Recognition of an archaeal UPF0235 protein by an antibody Fv

The surface covered on the archaeal UPF0235 protein LFW1441_00406 comprised a strand, its neighbouring loop and parts of two helices, where acidic side chains lay beside hydrophobic ones. All structures and outcomes described here were computed, and none was measured.

Target sequence: MRFVVRVTPNAKETAFFMRDGVFCCRLKAKPLEGKANRELEETLSEALGKKVKIVRGAKSREKTCETDANEDDLKKIFDAGVAEPGQKGQ

Starting Fv: VH: QVQLVQSGAEVKKPGSSVKVSCKASGGSSSISRFSWVRQAPGQGLEWMGGININEDTTNYAQKFQGRVTITADESSAYMELSSLRSEDTAVYYCATNFPYIVSRFFAYWGQGTLVTVSS VL: DIQMTQSPSTLSASVGDRVTITCRASQNIRDDVAWYQQKPGKAPNLLIYKASYLETGVPSRFSGSGSGTEFTLTISSLQPDDLATYYCQQYRLPITFGQGTKVEVK

Predicted structure:
């Protein structure tokens, strides 16, 4: 299936989360020379246990990815995370 | 697959300190978050605190504030509990979550370390 | 601090029975709940996270439900391998667990 991920590069840690129904991630890599794209593909493939490739938007903050994982698998990963470090009330 | 391996059992006298280690291995990602949970004999689970290496933050349960210190390096976490009393006799677990998930539920647990405090 | 009140403390059931364990949070925690199984002498084992997401490899007879303040773990047909103590956990800071439910065979 294909899905969109909003990417924030240059973060202190790599994390996946959901915000307002959007699949989001923070990546450690800088946004240049395909490093962030490689990190996204590698880390999300590890988290899903299935290959993930960017198929559109390689130079955009919003990337279209393709995977053999289904939507429920994606939601289990992205819903498991929290949007902000430390969680609400901390 | 992430594996957490803890240091061996310890017998301690009241008033002393103990330091338990937890080494992470396996998987293709670095482990950045560790928590410590203890269980006294016949009792429930009790969260002591945790550390996030990447953000350089620690959080402690109020009950242990001032007696527990949690530290870490790239592959290991450490929990030191000072001013030991007999009620600190427990199995101490380290635990962490799936890689890249910052929520504080625990997918992976160490084997546990029995700390016995007796005079 | 968020308190998790788990009930019952002990549950006697026969193989094949439907088993229900509840946890109540002292404030709204949405679905920030996990459930664990623990057998004697072993570390806890994650069953469910986000109130209802079944961890990989956990048998489908386990299910979780709830949001807000009330949460339920259900075993649809109890098996001998399910005899254990079960804990709920809320995962906001500071982390707290329910007191546990020991499931025993009649």
């Amino acid at each position: 299936m294909r899905f969109v991920v909003r990417v924030t590069p240059n973060a202190k840690e790599t994390a996946f989360f959901m915000r307002d129904g959007v699949f989001c991630c923070r990546l450690k890599a800088k946004p240049l020379e395909g490093k962030a794209n490689r990190e996204l593909e590698e880390t999300l493939s590890e988290a899903l246990g299935k290959k993930v490739k960017i198929v559109r938007g390689a130079k955009s903050r919003e990337k279209t990815c393709e995977t053999d994982a289904n939507e429920d698998d994606l939601k289990k990963i992205f819903d498991a995370g929290v949007a902000e470090p430390g969680q609400k009330g901390q | 697959q992430v594996q957490l391996v803890q240091s061996g059992a310890e017998v301690k006298k009241p008033g002393s300190s103990v330091k338990v280690s937890c080494k992470a291995s396996g998987g293709s990602s670095s482990i950045s978050r560790f928590s410590w949970v203890r269980q006294a004999p016949g009792q429930g689970l009790e969260w002591m605190g945790g550390i996030n290496i990447n953000e350089d933050t620690t959080n402690y349960a109020q009950k242990f504030q001032g007696r527990v210190t949690i530290t870490a390096d790239e592959s290991s976490a450490y929990m030191e509990l000072s001013s030991l009393r007999s009620e600190d006799t427990a199995v101490y677990y380290c635990a962490t979550n799936f890689p890249y998930i910052v929520s504080r539920f625990f997918a992976y647990w160490g084997q546990g370390t029995l700390v016995t405090v007796s005079s | 601090d968020i308190q998790m009140t788990q009930s019952p403390s002990t549950l006697s059931a026969s193989v094949g029975d439907r088993v229900t364990i509840t946890c109540r949070a002292s404030q709204n925690i949405r679905d920030d709940v996990a459930w664990y199984q623990q057998k004697p002498g072993k570390a806890p084992n994650l069953l469910i996270y986000k109130a209802s997401y079944l961890e990989t490899g956990v048998p489908s007879r386990f299910s979780g439900s709830g949001s807000g303040t009330e949460f339920t773990l259900t075993i649809s047909s109890l098996q001998p391998d399910d005899l254990a103590t079960y804990y709920c956990q809320q995962y906001r800071l500071p982390i707290t667990f329910g007191q546990g439910t020991k499931v025993e065979v009649k």

Numbering is sequential along each chain, and binder residues are marked VH or VL. Initially, VH Tyr100 lay against the target's Phe16, VH Ile101 touched its Ile77 and Ala80, and several polar VH residues surrounded its Glu13. Each round altered the best design so far, called the template.

In round 1, introducing VH F98K was predicted to improve binding, and the variant became the template. Neither side chain at this CDR-H3 position touched the target steadily. VH Glu55 gained contact with target Lys12, but any role of the new lysine was apparently indirect.

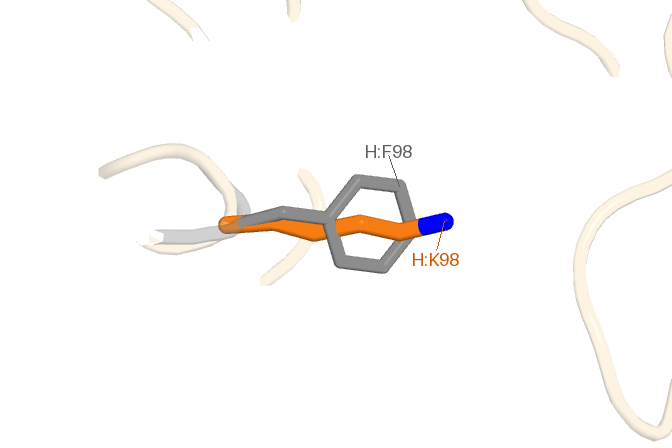
VH F98K is shown with the old side chain gray and the new orange; target residues, blue in other close-ups, were too distant to draw. Dashes in these pictures mark polar contacts in a single prediction; the text goes by what most predictions agree on, which may be fewer bonds.

In round 2, VH S28Y left predicted binding about the same, and the template was kept. This CDR-H1 residue exchanged a hydrogen bond to target Glu46 for packing against it, seemingly an even trade.

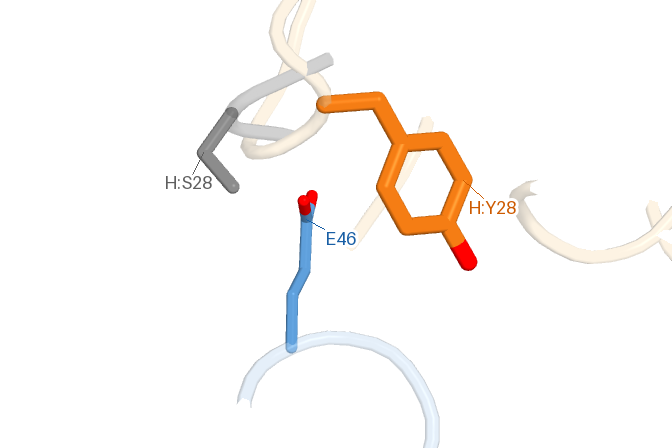
VH S28Y is shown beside target Glu46.

With VH N54W and S103D in place in round 3, the modelled Fv bound worse, and both were discarded. It adopted a different pose. VH Asn54 had rested on target Glu13, whereas the tryptophan only grazed Arg6. VH residue 103 gave up its hydrogen bond to the target's Ala80 backbone and formed a salt bridge with Arg2. The new charge pair apparently did not compensate for the original arrangement.

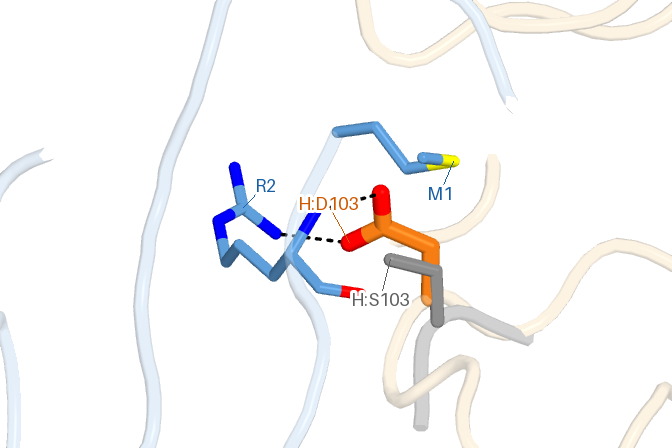
VH S103D is shown with target Met1 and Arg2, the old binder laid onto the new pose.

When VH N52H and V102S were introduced in round 4, computed binding improved, and both entered the template. VH His52 hydrogen-bonded to target Glu13, which the asparagine had scarcely reached. VH Ser102 replaced packing on target Val82 with hydrogen bonds to Glu13 and Arg26. VH Ser32 also bonded to Glu13, although VH Arg33 lost its salt bridge there and CDR-H1 lost hydrogen bonds to target Glu46. Surrounding the Glu13 carboxylate with donors probably helped, but neither substitution was tested alone.

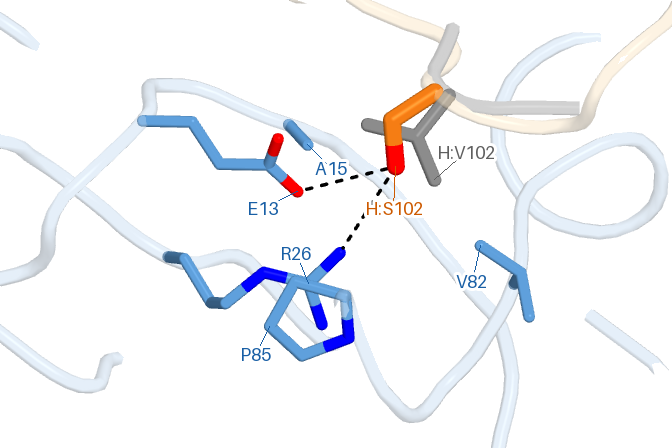
VH V102S is shown among target Glu13, Ala15, Arg26, Val82 and Pro85.

In round 5, VH Y100Q and R104T with VL Y53D and R92H greatly weakened predicted binding and were rejected. No reliable pose emerged. VH Tyr100 had packed against target Thr14, Phe16, Thr43 and Glu46, and VL Tyr53 against Lys76 and Asp79. Losing both rings was a likely cause, though the individual effects were inseparable.

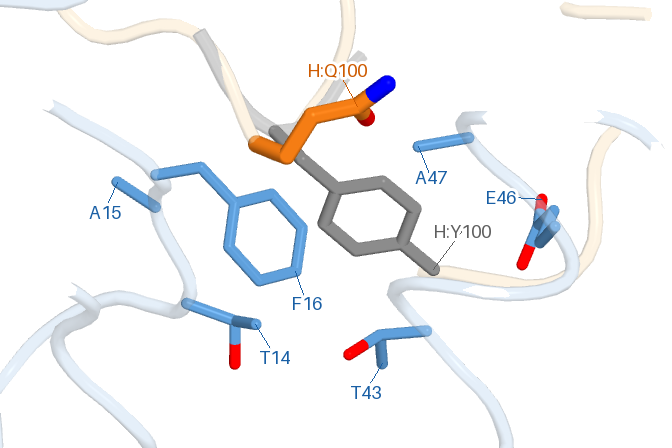
VH Y100Q is laid onto the earlier pose near target Thr14, Phe16, Thr43 and Glu46.

With VH S30G and VL R30N, D31T and D32A in round 6, the Fv was predicted to bind better and became the template. VL Asp31 had lain near target Asp79, so neutral threonine may have relieved repulsion; VL Lys50 now formed a salt bridge with that aspartate. The new CDR-L1 residues made no steady contacts, and VH Gly30 merely brushed target Thr14. The gain belonged to the group as a whole.

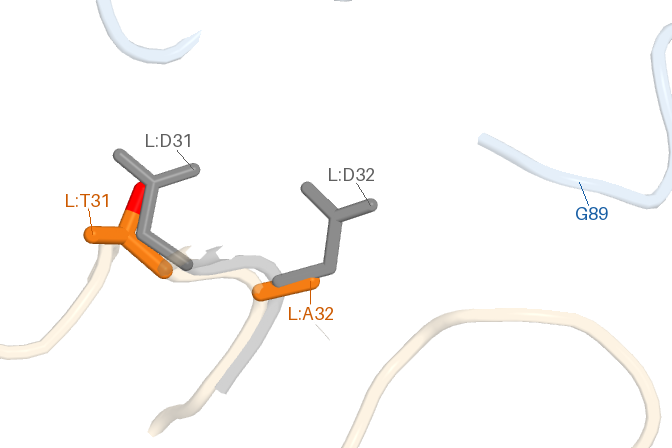
VL D31T and D32A are shown with target Gly89.

When VH Y100S was introduced in round 7, predicted binding fell sharply, and the template stood. The tyrosine had spanned target Thr14, Phe16, Thr43, Glu46 and Ala47, hydrogen-bonding to Glu46 and pairing its backbone with that of Phe16. The variant could not be placed confidently, presumably because serine was too small to fill this site.

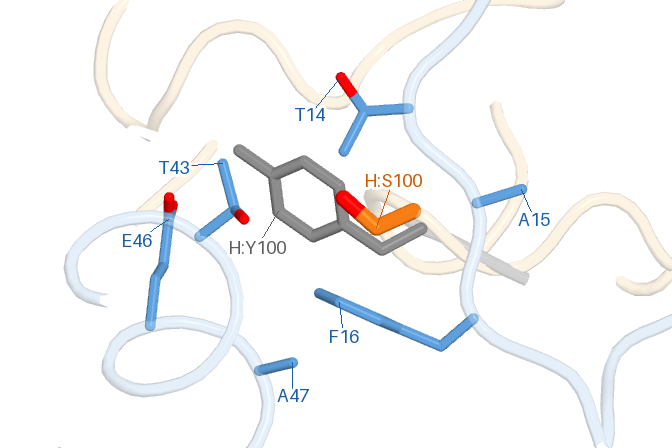
VH Y100S is shown with target Thr14, Phe16, Thr43, Glu46 and Ala47.

In round 8, VH S28Q and Y100F with VL Y53I and L93N weakened computed binding greatly and were dropped. VH Phe100 preserved the packing and backbone pairing but lacked the hydroxyl for target Glu46. VL Ile53 lost the hydrogen bond to target Asp79 and most of its packing. VL Asn93 still bonded to the target's Lys88 backbone, while VH Gln28 made no lasting contact. The lost tyrosine hydrogen bonds may have mattered, but neither loss was isolated.

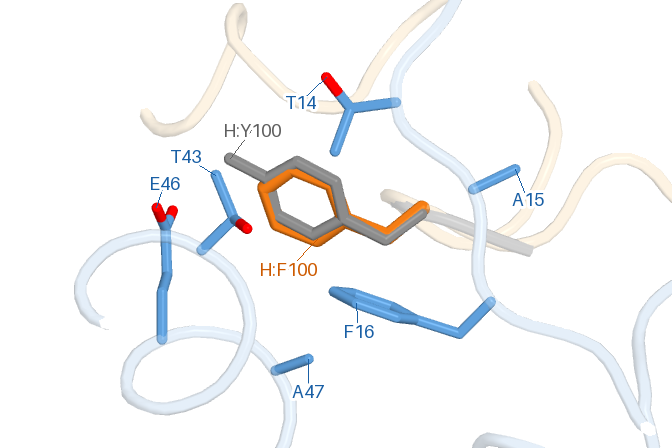
VH Y100F is shown with target Thr14, Phe16, Thr43, Glu46 and Ala47.

With VH S103D alone in round 9, the Fv was expected to bind worse, and serine was retained. The aspartate rested on target Val82 instead of bonding to the Ala80 backbone. That bond had also vanished in round 3, suggesting a need for a donor, which a carboxylate cannot supply.

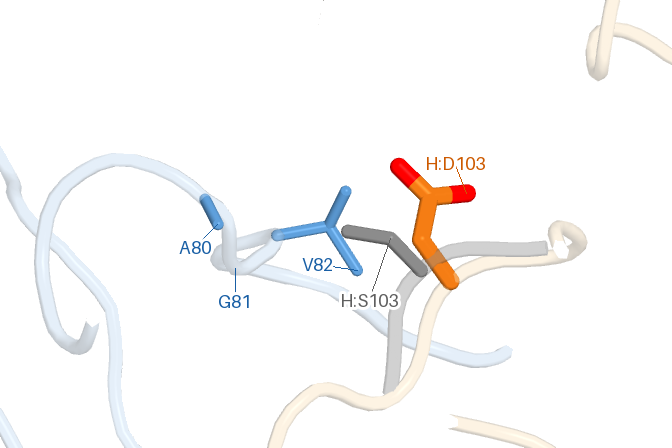
VH S103D is shown beside target Ala80, Gly81 and Val82.

Introducing VH R33H in round 10 made predicted binding much weaker, so arginine stayed. It had hydrogen-bonded to the target's Pro85 backbone, whereas histidine, probably too short, made no steady contact. VH Ser102 also lost its bond to target Glu13, and VH Glu55 now lay near that like charge.

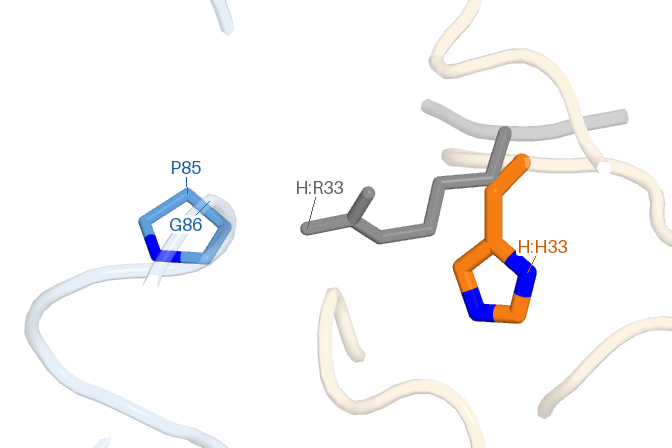
VH R33H is shown with target Pro85 and Gly86.

In round 11, VH Y100L severely weakened modelled binding and was discarded. No dependable pose remained. Hydrophobicity alone apparently could not replace the flat ring against target Phe16 and the hydrogen bond to Glu46.

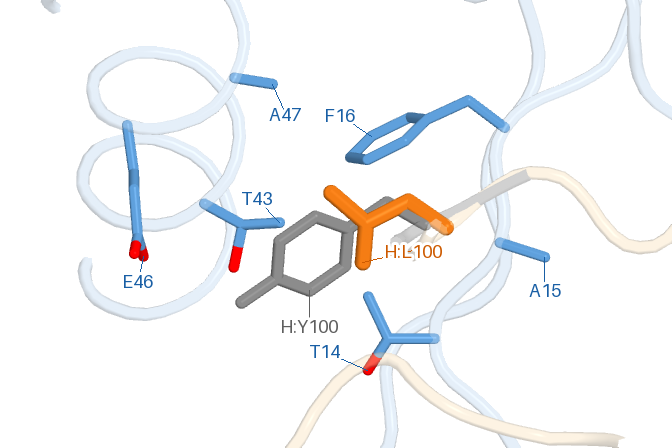
VH Y100L is shown with target Thr14, Phe16, Thr43, Glu46 and Ala47.

With VL Y49V and L54M in round 12, the Fv was predicted to bind far worse, and neither was kept. The framework residue VL Tyr49 had covered target Ala80 and bonded to the Lys76 backbone; valine did neither. The pose shifted, and VL residue 54 lost its own backbone bond to target Lys76. Together, the substitutions seemed to loosen the hold on this helix.

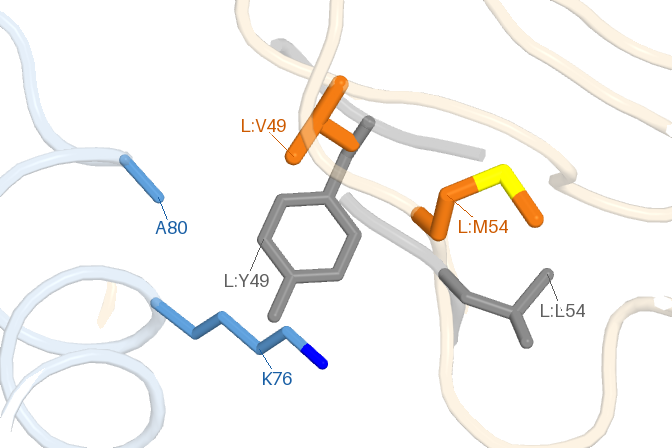
VL Y49V and L54M are shown with target Lys76 and Ala80.

When VL Y91S was introduced in round 13, computed binding dropped steeply, and the template stood. Both side chains only grazed target Gln90, so direct contacts did not explain the result. VH Ser32 and Ser102 lost interactions with target Glu13, hinting that the ring supported neighbouring loops.

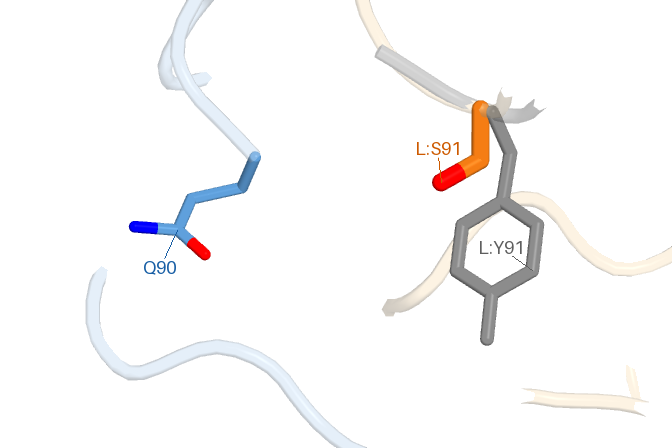
VL Y91S is shown beside target Gln90.

In round 14, VH R104Y and F105Y greatly weakened predicted binding and were rejected. VH Arg104 had hydrogen-bonded to the target backbone at Pro85 and Gln87, whereas tyrosine simply leaned on Pro85. VH residue 105 hardly touched target Ala80 in either form. Loss of the arginine's donors was a plausible, though untested, explanation.

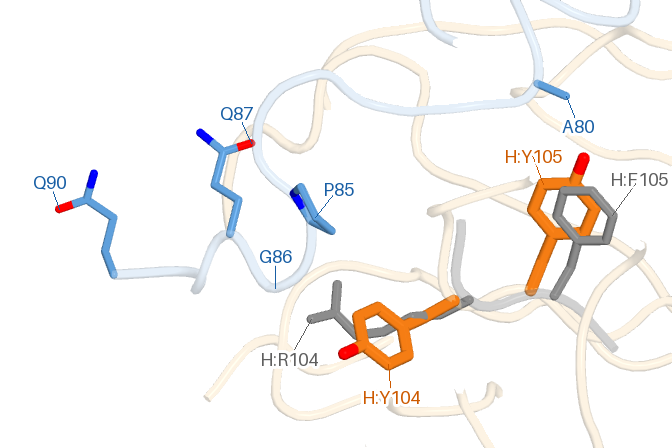
VH R104Y and F105Y are shown with target Ala80, Pro85, Gly86, Gln87 and Gln90.

With VH S102D, S103A and R104E and VL R92Y in round 15, the modelled Fv bound worse, and the template was unchanged. In a shifted pose, VH Asp102 formed a salt bridge with target Arg26 but approached the like charge of Glu13. VH Ala103 and Glu104 lost their predecessors' bonds to the target backbone, and VL residue 92 traded its bond to target Gly89 for packing on Val82. These losses probably outweighed the new contacts.

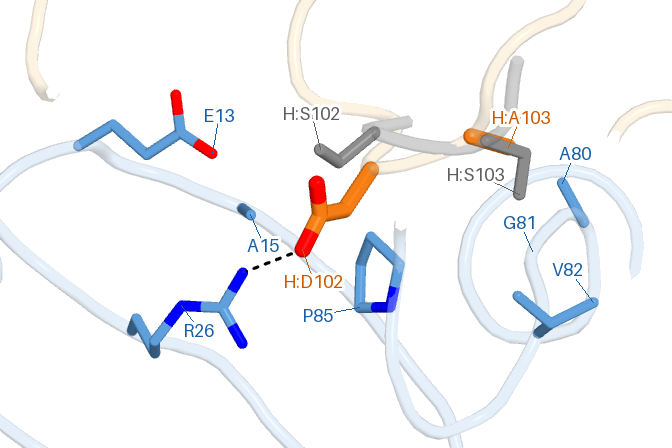
VH S102D and S103A are shown among target Glu13, Arg26, Ala80 and Val82.

The best design was the round 6 template, carrying VH S30G, N52H, F98K and V102S and VL R30N, D31T and D32A. Its interface was confidently modelled, and its predicted binding was far better than at the start.

Final Fv: VH: QVQLVQSGAEVKKPGSSVKVSCKASGGSSGISRFSWVRQAPGQGLEWMGGIHINEDTTNYAQKFQGRVTITADESSAYMELSSLRSEDTAVYYCATNKPYISSRFFAYWGQGTLVTVSS VL: DIQMTQSPSTLSASVGDRVTITCRASQNINTAVAWYQQKPGKAPNLLIYKASYLETGVPSRFSGSGSGTEFTLTISSLQPDDLATYYCQQYRLPITFGQGTKVEVK

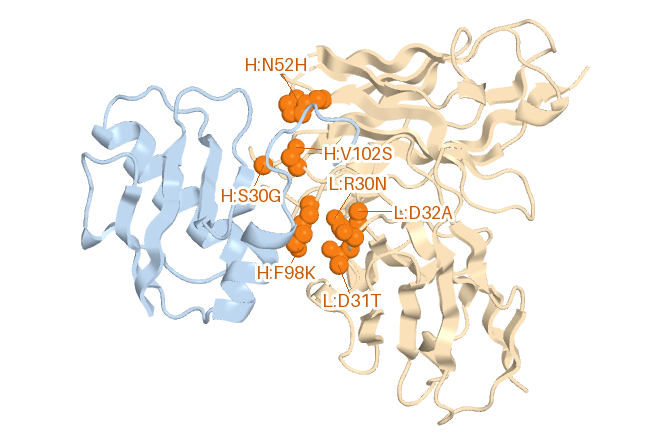
The final complex is shown with the target pale blue, the binder pale orange and the substituted side chains as orange spheres.

Overall, the predictions favored tyrosine at VH 100, offering a ring to target Phe16 and a hydroxyl to Glu46, and hydrogen-bond donors at VH 32, 52 and 102 around target Glu13. They favored VH Ser103, Arg33 and Arg104 for bonding to the target backbone at Ala80, Pro85 and Gln87. The target helix bearing Asp79 was best met by VL Tyr49, Lys50 and Tyr53. The models argued against acidic residues near the target's carboxylates or in place of these donors, and against shrinking the tyrosines, even VL Tyr91, which scarcely reached the target.